Scientist: The target is isoleucine--tRNA ligase from a marine sediment metagenome: MPGYVVSSEGNYAVAVPTEISPELASEGMAREIVHRLQIMRRSAGFDIADYIVTYYQGEAYVRQVMEEFADYIKQETLSKELVEGVPEEDVFTESHKLGGYDILLGVRKGAVY

The starting antibody Fv, numbered sequentially along each chain, is: VH: EVKLVESEGGLVQPGSSMKFSCTASGFTFSDYDMAWVRQVPGKGLEWVANINPNGSKKDYLDSLKSRFIISRDNAKNILYLQMSSLKSEDTATYYCAREDYPYPMDYWGQGTTLTVSS VL: DIVMTQSQKFMSTSVGDRVSVTCKASQNIKNFLAWYQQKPGQSPKALIYSASRRLSGVPDRFTGSGSGTDFTLTINNVQSEDLAYFCQQLGSTMYTFGGGTKLEIK

Predicted structure:
């Protein structure tokens, strides 16, 4: 089976996945992005219940993940918007490298409007 | 597999100092907030301290700020708790835990026991 | 400071029963509450976050409910002896735990 490693002990064998499908890799990337955003919210001193605006910038793959998992990311991070682009200077930002892709993330407290 | 292993506990006298370590494996340690939580036998849990990924922010239970210091060595994947001026009320099992803010602590060590007795 | 109160320290029950464990916060904490299970001699294990959302791998016989100040963990089909359940307020600067509720299986 492609993407699996077979291990045998005694009278049975166990298959364990060795590579991640494109769908699982994108889902994993979205979870990592959520994780980074949550740390950023805490580091910026936001209250656990504060709604935010999230900024992101990266290659096309990063854009694709942010679009595909937008509802998930917004719900988990209490983001009212996910905005592509470099944020203004007074926004808390961090640069990360996830899965070989450079990603700029930003968070600020804000009104939904 | 995420794994957290605390150093051996001990029996010490009041006024002593002691340092616990917690060795982490199975995850990128430098990406996570970490915490110490303690539990008096047969009683509830008490959050002791936490530290952010790069070690620049540390928070403590107010009553412990003057005596306890949390720190981390990201090159060695070790979390520390330095305890000084120990009192009998510090007797507890101490757990190393991985934070997943704002979610609950998802991985805990097996705990290490400090007994402070004359 | 927020105080988390679990008014029943012990609850008697039997295997297969449905049990409700309660937790009260001294202030409105919205849905920022977690539930943990602790077996004798073991470290705590998280079950529920955001008052009602199960963590991955947690059986659906565990159900969290409530918001504001009053929270309930409902356990269907009780299966183990001497388990403890405790709640935790989730916050930005401080974590507080309830005193815990131990199930005593008859």
């Amino acid at each position: 089976m492609p993407g699996y490693v077979v291990s045998s002990e005694g009278n049975y064998a166990v298959a364990v996945p060795t590579e991640i499908s494109p769908e699982l890799a994108s889902e994993g990337m979205a979870r990592e992005i959520v994780h980074r955003l949550q740390i950023m919210r805490r580091s910026a001193g936001f209250d656990i219940a504060d709604y935010i605006v999230t900024y992101y910038q990266g290659e096309a793959y990063v854009r694709q993940v942010m679009e595909e998992f937008a509802d998930y990311i917004k719900q988990e991070t209490l983001s009212k918007e996910l905005v592509e682009g470099v944020p203004e200077e007074d926004v808390f930002t961090e640069s990360h490298k996830l899965g070989g892709y450079d990603i700029l993330l930003g968070v600020r407290k804000g009104a939904v409007y | 597999e995420v794994k957290l292993v605390e150093s051996e506990g001990g029996l010490v006298q009041p006024g002593s100092s002691m340092k616990f370590s917690c060795t982490a494996s199975g995850f990128t340690f430098s990406d996570y907030d970490m915490a110490w939580v303690r539990q008096v036998p047969g009683k509830g849990l008490e959050w002791v301290a936490n530290i952010n990924p790069n070690g620049s922010k540390k928070d403590y239970l107010d009553s412990l700020k003057s005596r306890f210091i949390i720190s981390r060595d990201n090159a060695k994947n070790i979390l520390y708790l330095q305890m000084s001026s120990l009192k009998s009320e510090d007797t507890a099992t101490y757990y190393c835990a991985r934070e997943d803010y704002p979610y609950p602590m998802d991985y805990w060590g097996q705990g290490t026991t400090l007994t402070v007795s004359s | 400071d927020i105080v988390m109160t679990q008014s029943q320290k012990f609850m008697s029950t039997s295997v297969g029963d449905r049990v409700s464990v309660t937790c009260k916060a001294s202030q409105n904490i919205k849905n920022f509450l977690a539930w943990y299970q602790q077996k004798p001699g073991q470290s705590p294990k998280a079950l529920i976050y955001s008052a009602s959302r199960r963590l991955s791998g947690v059986p659906d016989r565990f159900t969290g409910s409530g918001s504001g100040t009053d929270f309930t963990l409902t356990i269907n089909n009780v299966q183990s002896e001497d388990l403890a359940y405790f709640c935790q307020q989730l916050g930005s600067t401080m974590y507080t735990f309830g005193g815990g509720t131990k199930l005593e299986i008859k």

Colleague: All the structures and binding changes we discuss are computed predictions, not measurements.

Scientist: What does VL G91->P, in CDR-L3, do?

Colleague: Predicted affinity falls. The glycine only grazes target I48, and with proline there is no reliable model of the complex. The loop may need a small or flexible residue here, so glycine stays.

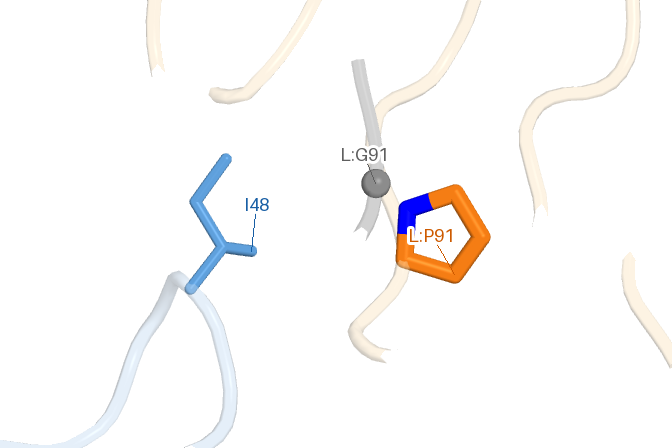
VL G91->P beside target I48, with the old residue gray, the new one orange and the target blue. In every panel, a dashed line is a polar contact in that particular model; the description keeps to bonds found in a majority of the models.

Scientist: And VH P53->L, in CDR-H2?

Colleague: That mutant is predicted to bind worse than the start. Proline rests against target I39, while the leucine mutant cannot be placed with confidence. Hydrophobicity alone apparently cannot substitute for the compact ring.

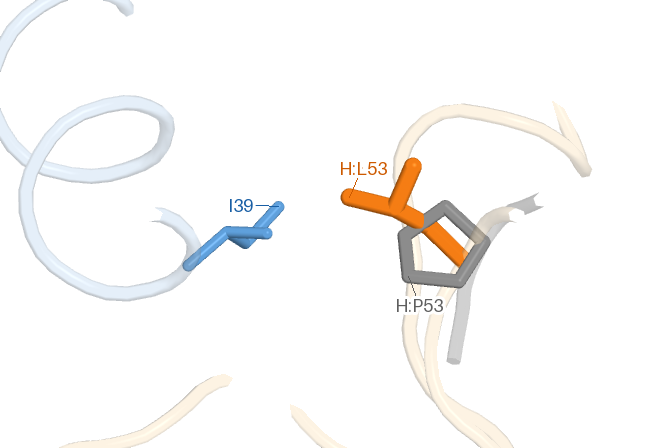
VH P53->L laid onto the earlier pose, near target I39.

Scientist: What about VL F32->M, in CDR-L1?

Colleague: It lowers predicted affinity. Phenylalanine covers target I48 and A49, a nonpolar stretch of loop. The mutant's binding geometry is uncertain, but a flexible methionine may cover that patch less well than a flat ring.

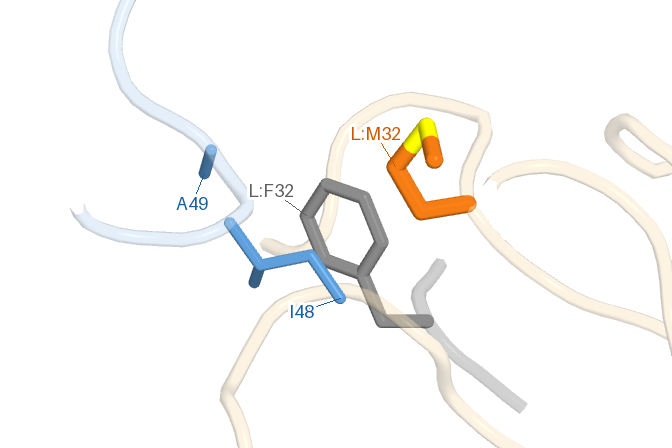
VL F32->M with target I48 and A49.

Scientist: In CDR-H3, how does VH P102->E fare?

Colleague: It is predicted to bind worse. Proline sits against target Q38 and I48, and no dependable pose emerges with glutamate. Putting a charge beside the isoleucine could be costly.

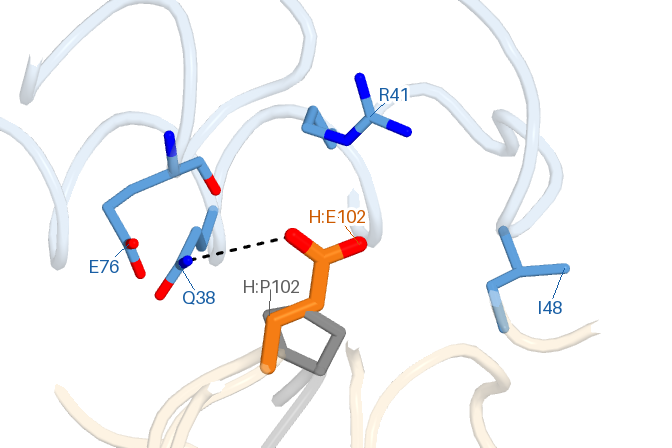
VH P102->E among target Q38, R41, I48 and E76.

Scientist: Suppose the replacement is VL F32->V?

Colleague: Predicted affinity falls, so we still keep the starting design. There is no trustworthy pose, though valine may be too short to span target I48 and A49. Together with methionine, it suggests the aromatic ring matters.

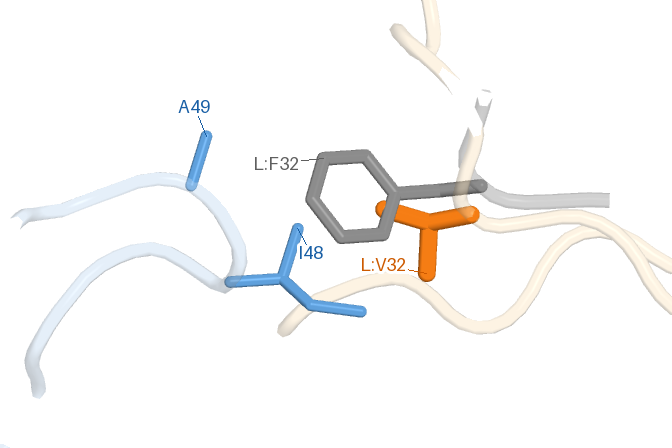
VL F32->V laid onto the earlier pose, by target I48 and A49.

Scientist: What happens with VH E99->Q, in CDR-H3?

Colleague: Predicted affinity rises, making this the best design so far. Glutamate forms a salt bridge with target R42, whereas the neutral glutamine has no persistent target contact. Elsewhere, VH N52 now leans on R42, and VH D100 and Y103 gain hydrogen bonds to target H35 and Q38, respectively.

VH D31 loses its backbone hydrogen bond to H35 but also escapes the like charge of target E32, and VH Y101 stops packing against Q38. The benefit seems to come indirectly, from this rearrangement.

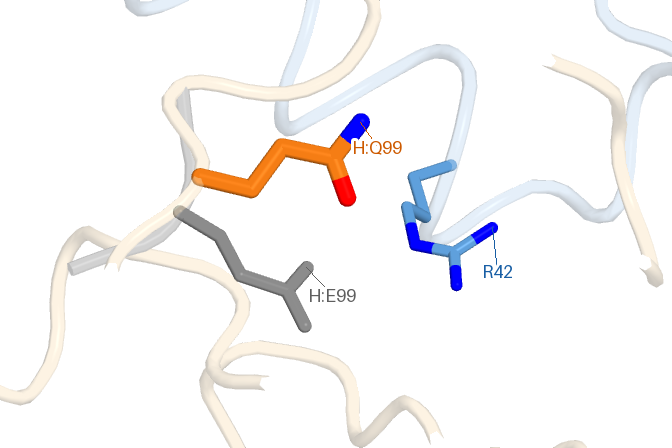
VH E99->Q next to target R42.

Scientist: With VH Q99 carried forward, what does VH D100->E do?

Colleague: Predicted affinity is about the same. Both acids hydrogen-bond to target H35. The longer glutamate also lies against that histidine, with no clear benefit, so aspartate stays.

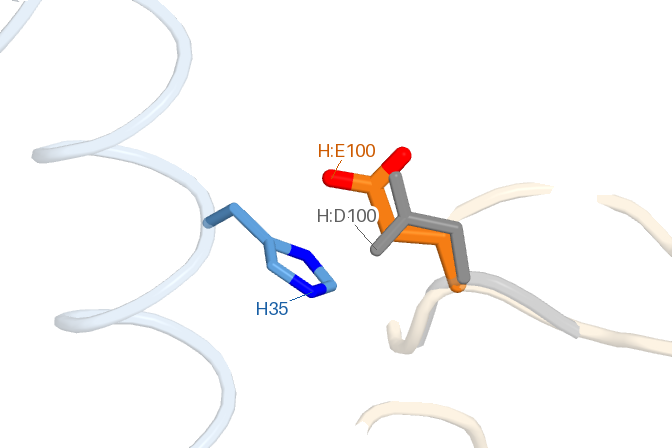
VH D100->E beside target H35.

Scientist: How about VL L90->D, in CDR-L3?

Colleague: It is predicted to bind far worse. Leucine only brushes target I48, and the mutant has no convincing pose. So slight a contact doesn't explain the drop; perhaps leucine supports the loop in a way a charged residue cannot.

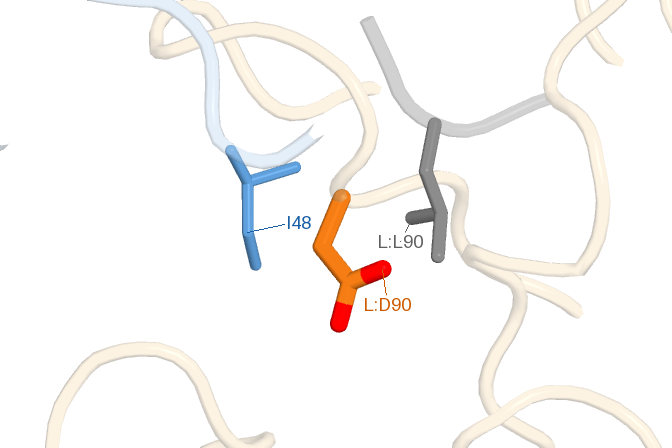
VL L90->D near target I48.

Scientist: And VH K57->S, in CDR-H2?

Colleague: Predicted binding hardly changes, and the replacement is not kept. In the best design so far, lysine makes only marginal contact with target R42. Serine has no lasting contact, the pose shifts, and VL S92 loses its packing against target D47. The lysine's charge looks dispensable.

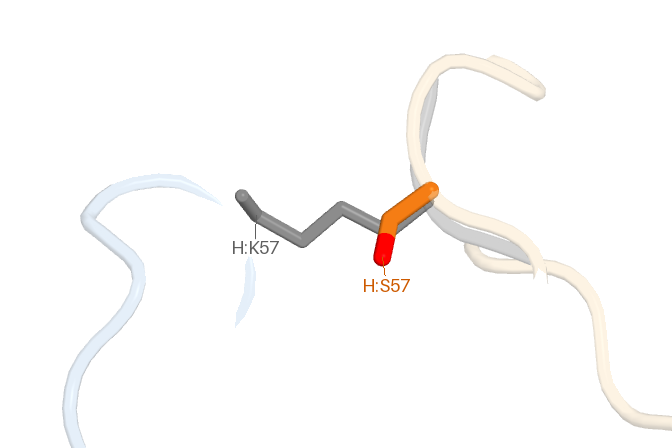
VH K57->S, with the old binder laid onto the new pose and no target residue close enough to draw.

Scientist: What comes of VH P102->L?

Colleague: Predicted affinity falls sharply. Proline's fit against target Q38 and I48 gives way to an uncertain pose. Leucine is uncharged, so charge cannot be the only hazard here; shape probably matters too.

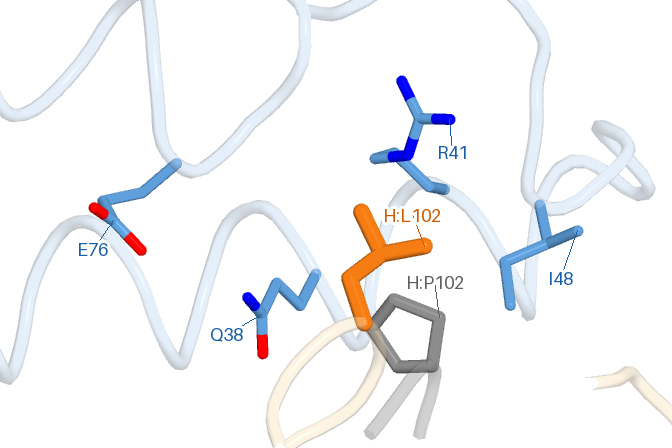
VH P102->L with target Q38, R41, I48 and E76.

Scientist: Next door in CDR-H3, what about VH Y103->S?

Colleague: This mutant is predicted to bind much worse. Tyrosine hydrogen-bonds to target Q38 and E76, both in helices. Serine keeps a hydroxyl but probably lacks the reach, although no reliable pose is available to show that.

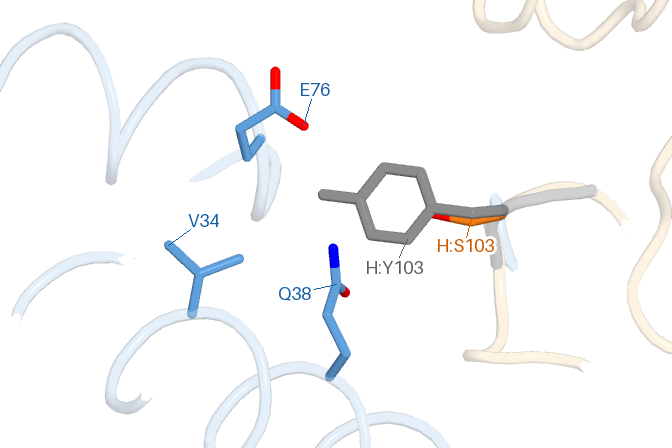
VH Y103->S laid onto the earlier pose, near target V34, Q38 and E76.

Scientist: And VH Y103->R?

Colleague: Again there is a large fall in predicted affinity. Arginine could in principle pair with target E76, yet the complex cannot be modelled confidently. Length and a complementary charge seem insufficient to replace tyrosine's ring and its two hydrogen bonds.

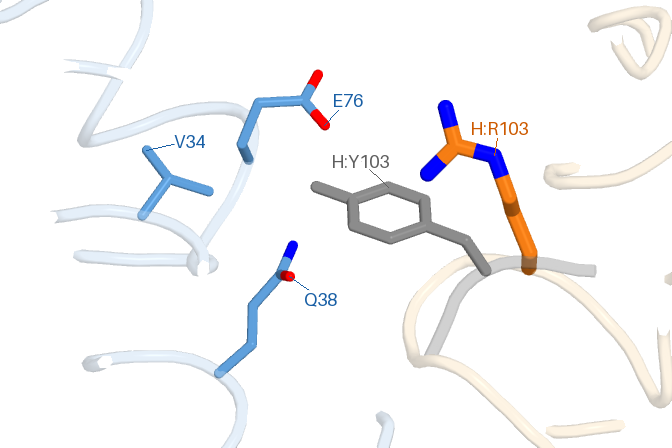
VH Y103->R with target V34, Q38 and E76.

Scientist: How does VH K57->P compare with the best design so far?

Colleague: It is predicted to bind worse. Lysine's glancing contact with target R42 disappears, though VH N52 gains a hydrogen bond to that arginine. The contacts don't account for the decline. Since serine is tolerated, proline's backbone constraint may be responsible.

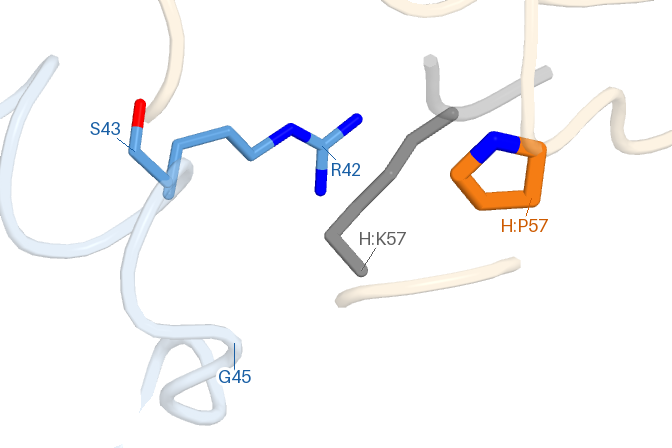
VH K57->P near target R42, S43 and G45.

Scientist: Also in CDR-H2, what does VH D59->Y do?

Colleague: It is predicted to bind better and becomes the best design so far. Aspartate scarcely reaches target R42, while tyrosine packs against it, plausibly because an aromatic face suits arginine's flat, charged group. VH N52 gives up its packing there. Meanwhile VH D31 gains a hydrogen bond to target H35, and VH Y103 settles against target Q38.

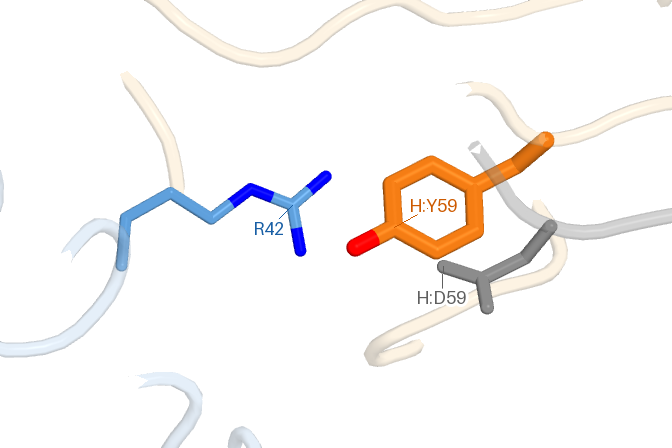
VH D59->Y beside target R42.

Scientist: On that background, what happens with VH D100->E?

Colleague: This time predicted affinity rises, and glutamate is kept. As before, it retains the hydrogen bond to target H35 and adds packing. Now, however, VH Y101 also gains hydrogen bonds to the backbone of target F46 and I48. Those may explain why a previously neutral replacement helps once VH Y59 is present.

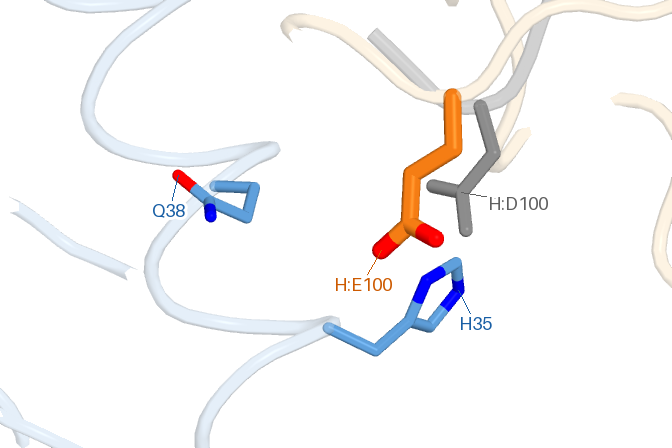
VH D100->E with target H35 and Q38.

Scientist: What about VL Y95->K, in CDR-L3?

Colleague: Predicted affinity falls steeply. Tyrosine hydrogen-bonds to target R42, whereas lysine puts a positive charge beside it, which is likely repulsive. VH Y101 also loses its bond to the target F46 backbone, and VH Y103 its packing against target Q38.

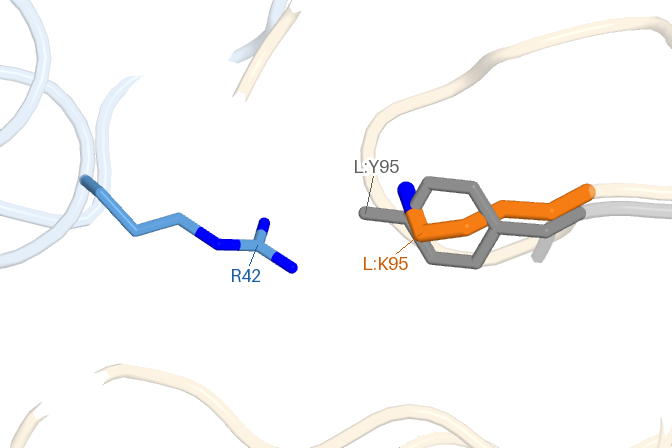
VL Y95->K next to target R42.

Scientist: And VH Y103->Q?

Colleague: It is predicted to bind far worse, so tyrosine stays. Glutamine preserves the hydrogen bond to target E76 but neither bonds to nor packs against target Q38, and VH Y101 loses its bond to the target F46 backbone. Reaching E76 alone appears not to be enough.

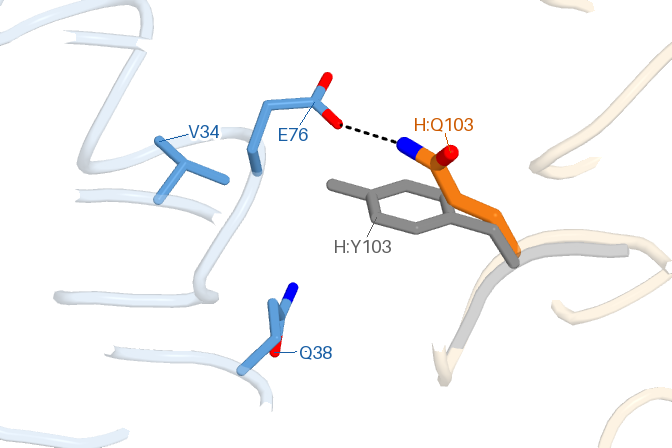
VH Y103->Q among target V34, Q38 and E76.

Scientist: What does VH P102->Y do?

Colleague: Predicted affinity rises, and the replacement is kept. Where proline touches target Q38 and I48, tyrosine lies against Q38, E76 and L78. VH Y101 gains packing against target R41, and VL F32 against L78, although VH Y103 loses both its contacts with Q38. Proline is thus not essential: a broad ring seems to fit this surface in a way glutamate and leucine do not.

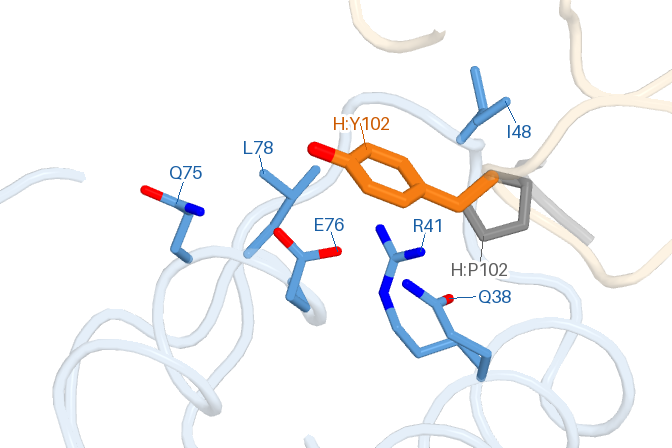
VH P102->Y with target Q38, R41, I48, Q75, E76 and L78.

Scientist: Which design is best overall?

Colleague: The one combining VH D59->Y, E99->Q, D100->E and P102->Y. It is predicted to bind far better than the start, with a confidently modelled interface: VH: EVKLVESEGGLVQPGSSMKFSCTASGFTFSDYDMAWVRQVPGKGLEWVANINPNGSKKYYLDSLKSRFIISRDNAKNILYLQMSSLKSEDTATYYCARQEYYYPMDYWGQGTTLTVSS VL: DIVMTQSQKFMSTSVGDRVSVTCKASQNIKNFLAWYQQKPGQSPKALIYSASRRLSGVPDRFTGSGSGTDFTLTINNVQSEDLAYFCQQLGSTMYTFGGGTKLEIK

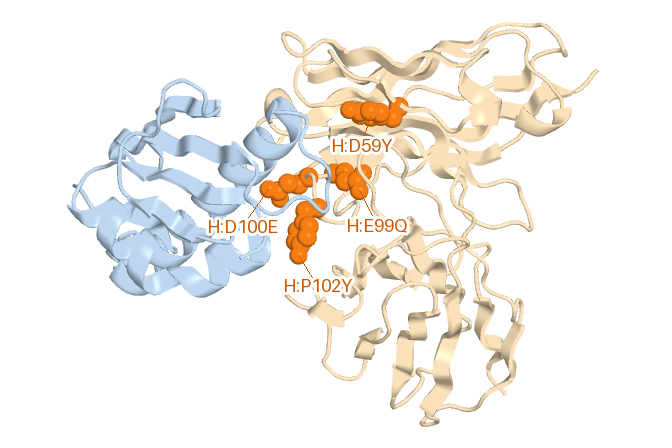
The final complex, with the target pale blue, the binder pale orange and the side chains that differ from the start as orange spheres.

Scientist: So what does this target want from a binder?

Colleague: The predictions favor aromatic packing supported by well-placed polar partners. Target R42 takes a salt bridge from VH D33, a ring from VH Y59 and a hydrogen bond from VL Y95. Around target H35 they favor the acids VH D31 and E100 and the ring of VH Y32, with D31 also pairing with target R36.

The target loop from F46 to A49 suits aromatic residues at VH 101 and VL 32, with hydrogen bonds from VH Y101 and VL S92. Tyrosine at VH 102 spans target Q38, E76 and L78, while E76 also takes hydrogen bonds from VH Y103 and VL Y49 and a salt bridge from VL R53. At VH 99, neutral glutamine is preferred to glutamate, even at the cost of a salt bridge.

The predictions argue against giving up the rings at VL 32 and VH 103, placing lysine beside target R42 at VL 95, or using glutamate or leucine at VH 102. They also favor keeping VH P53 and VL L90, and avoiding proline at VH 57 and VL 91, where loop shape may matter more than direct contact.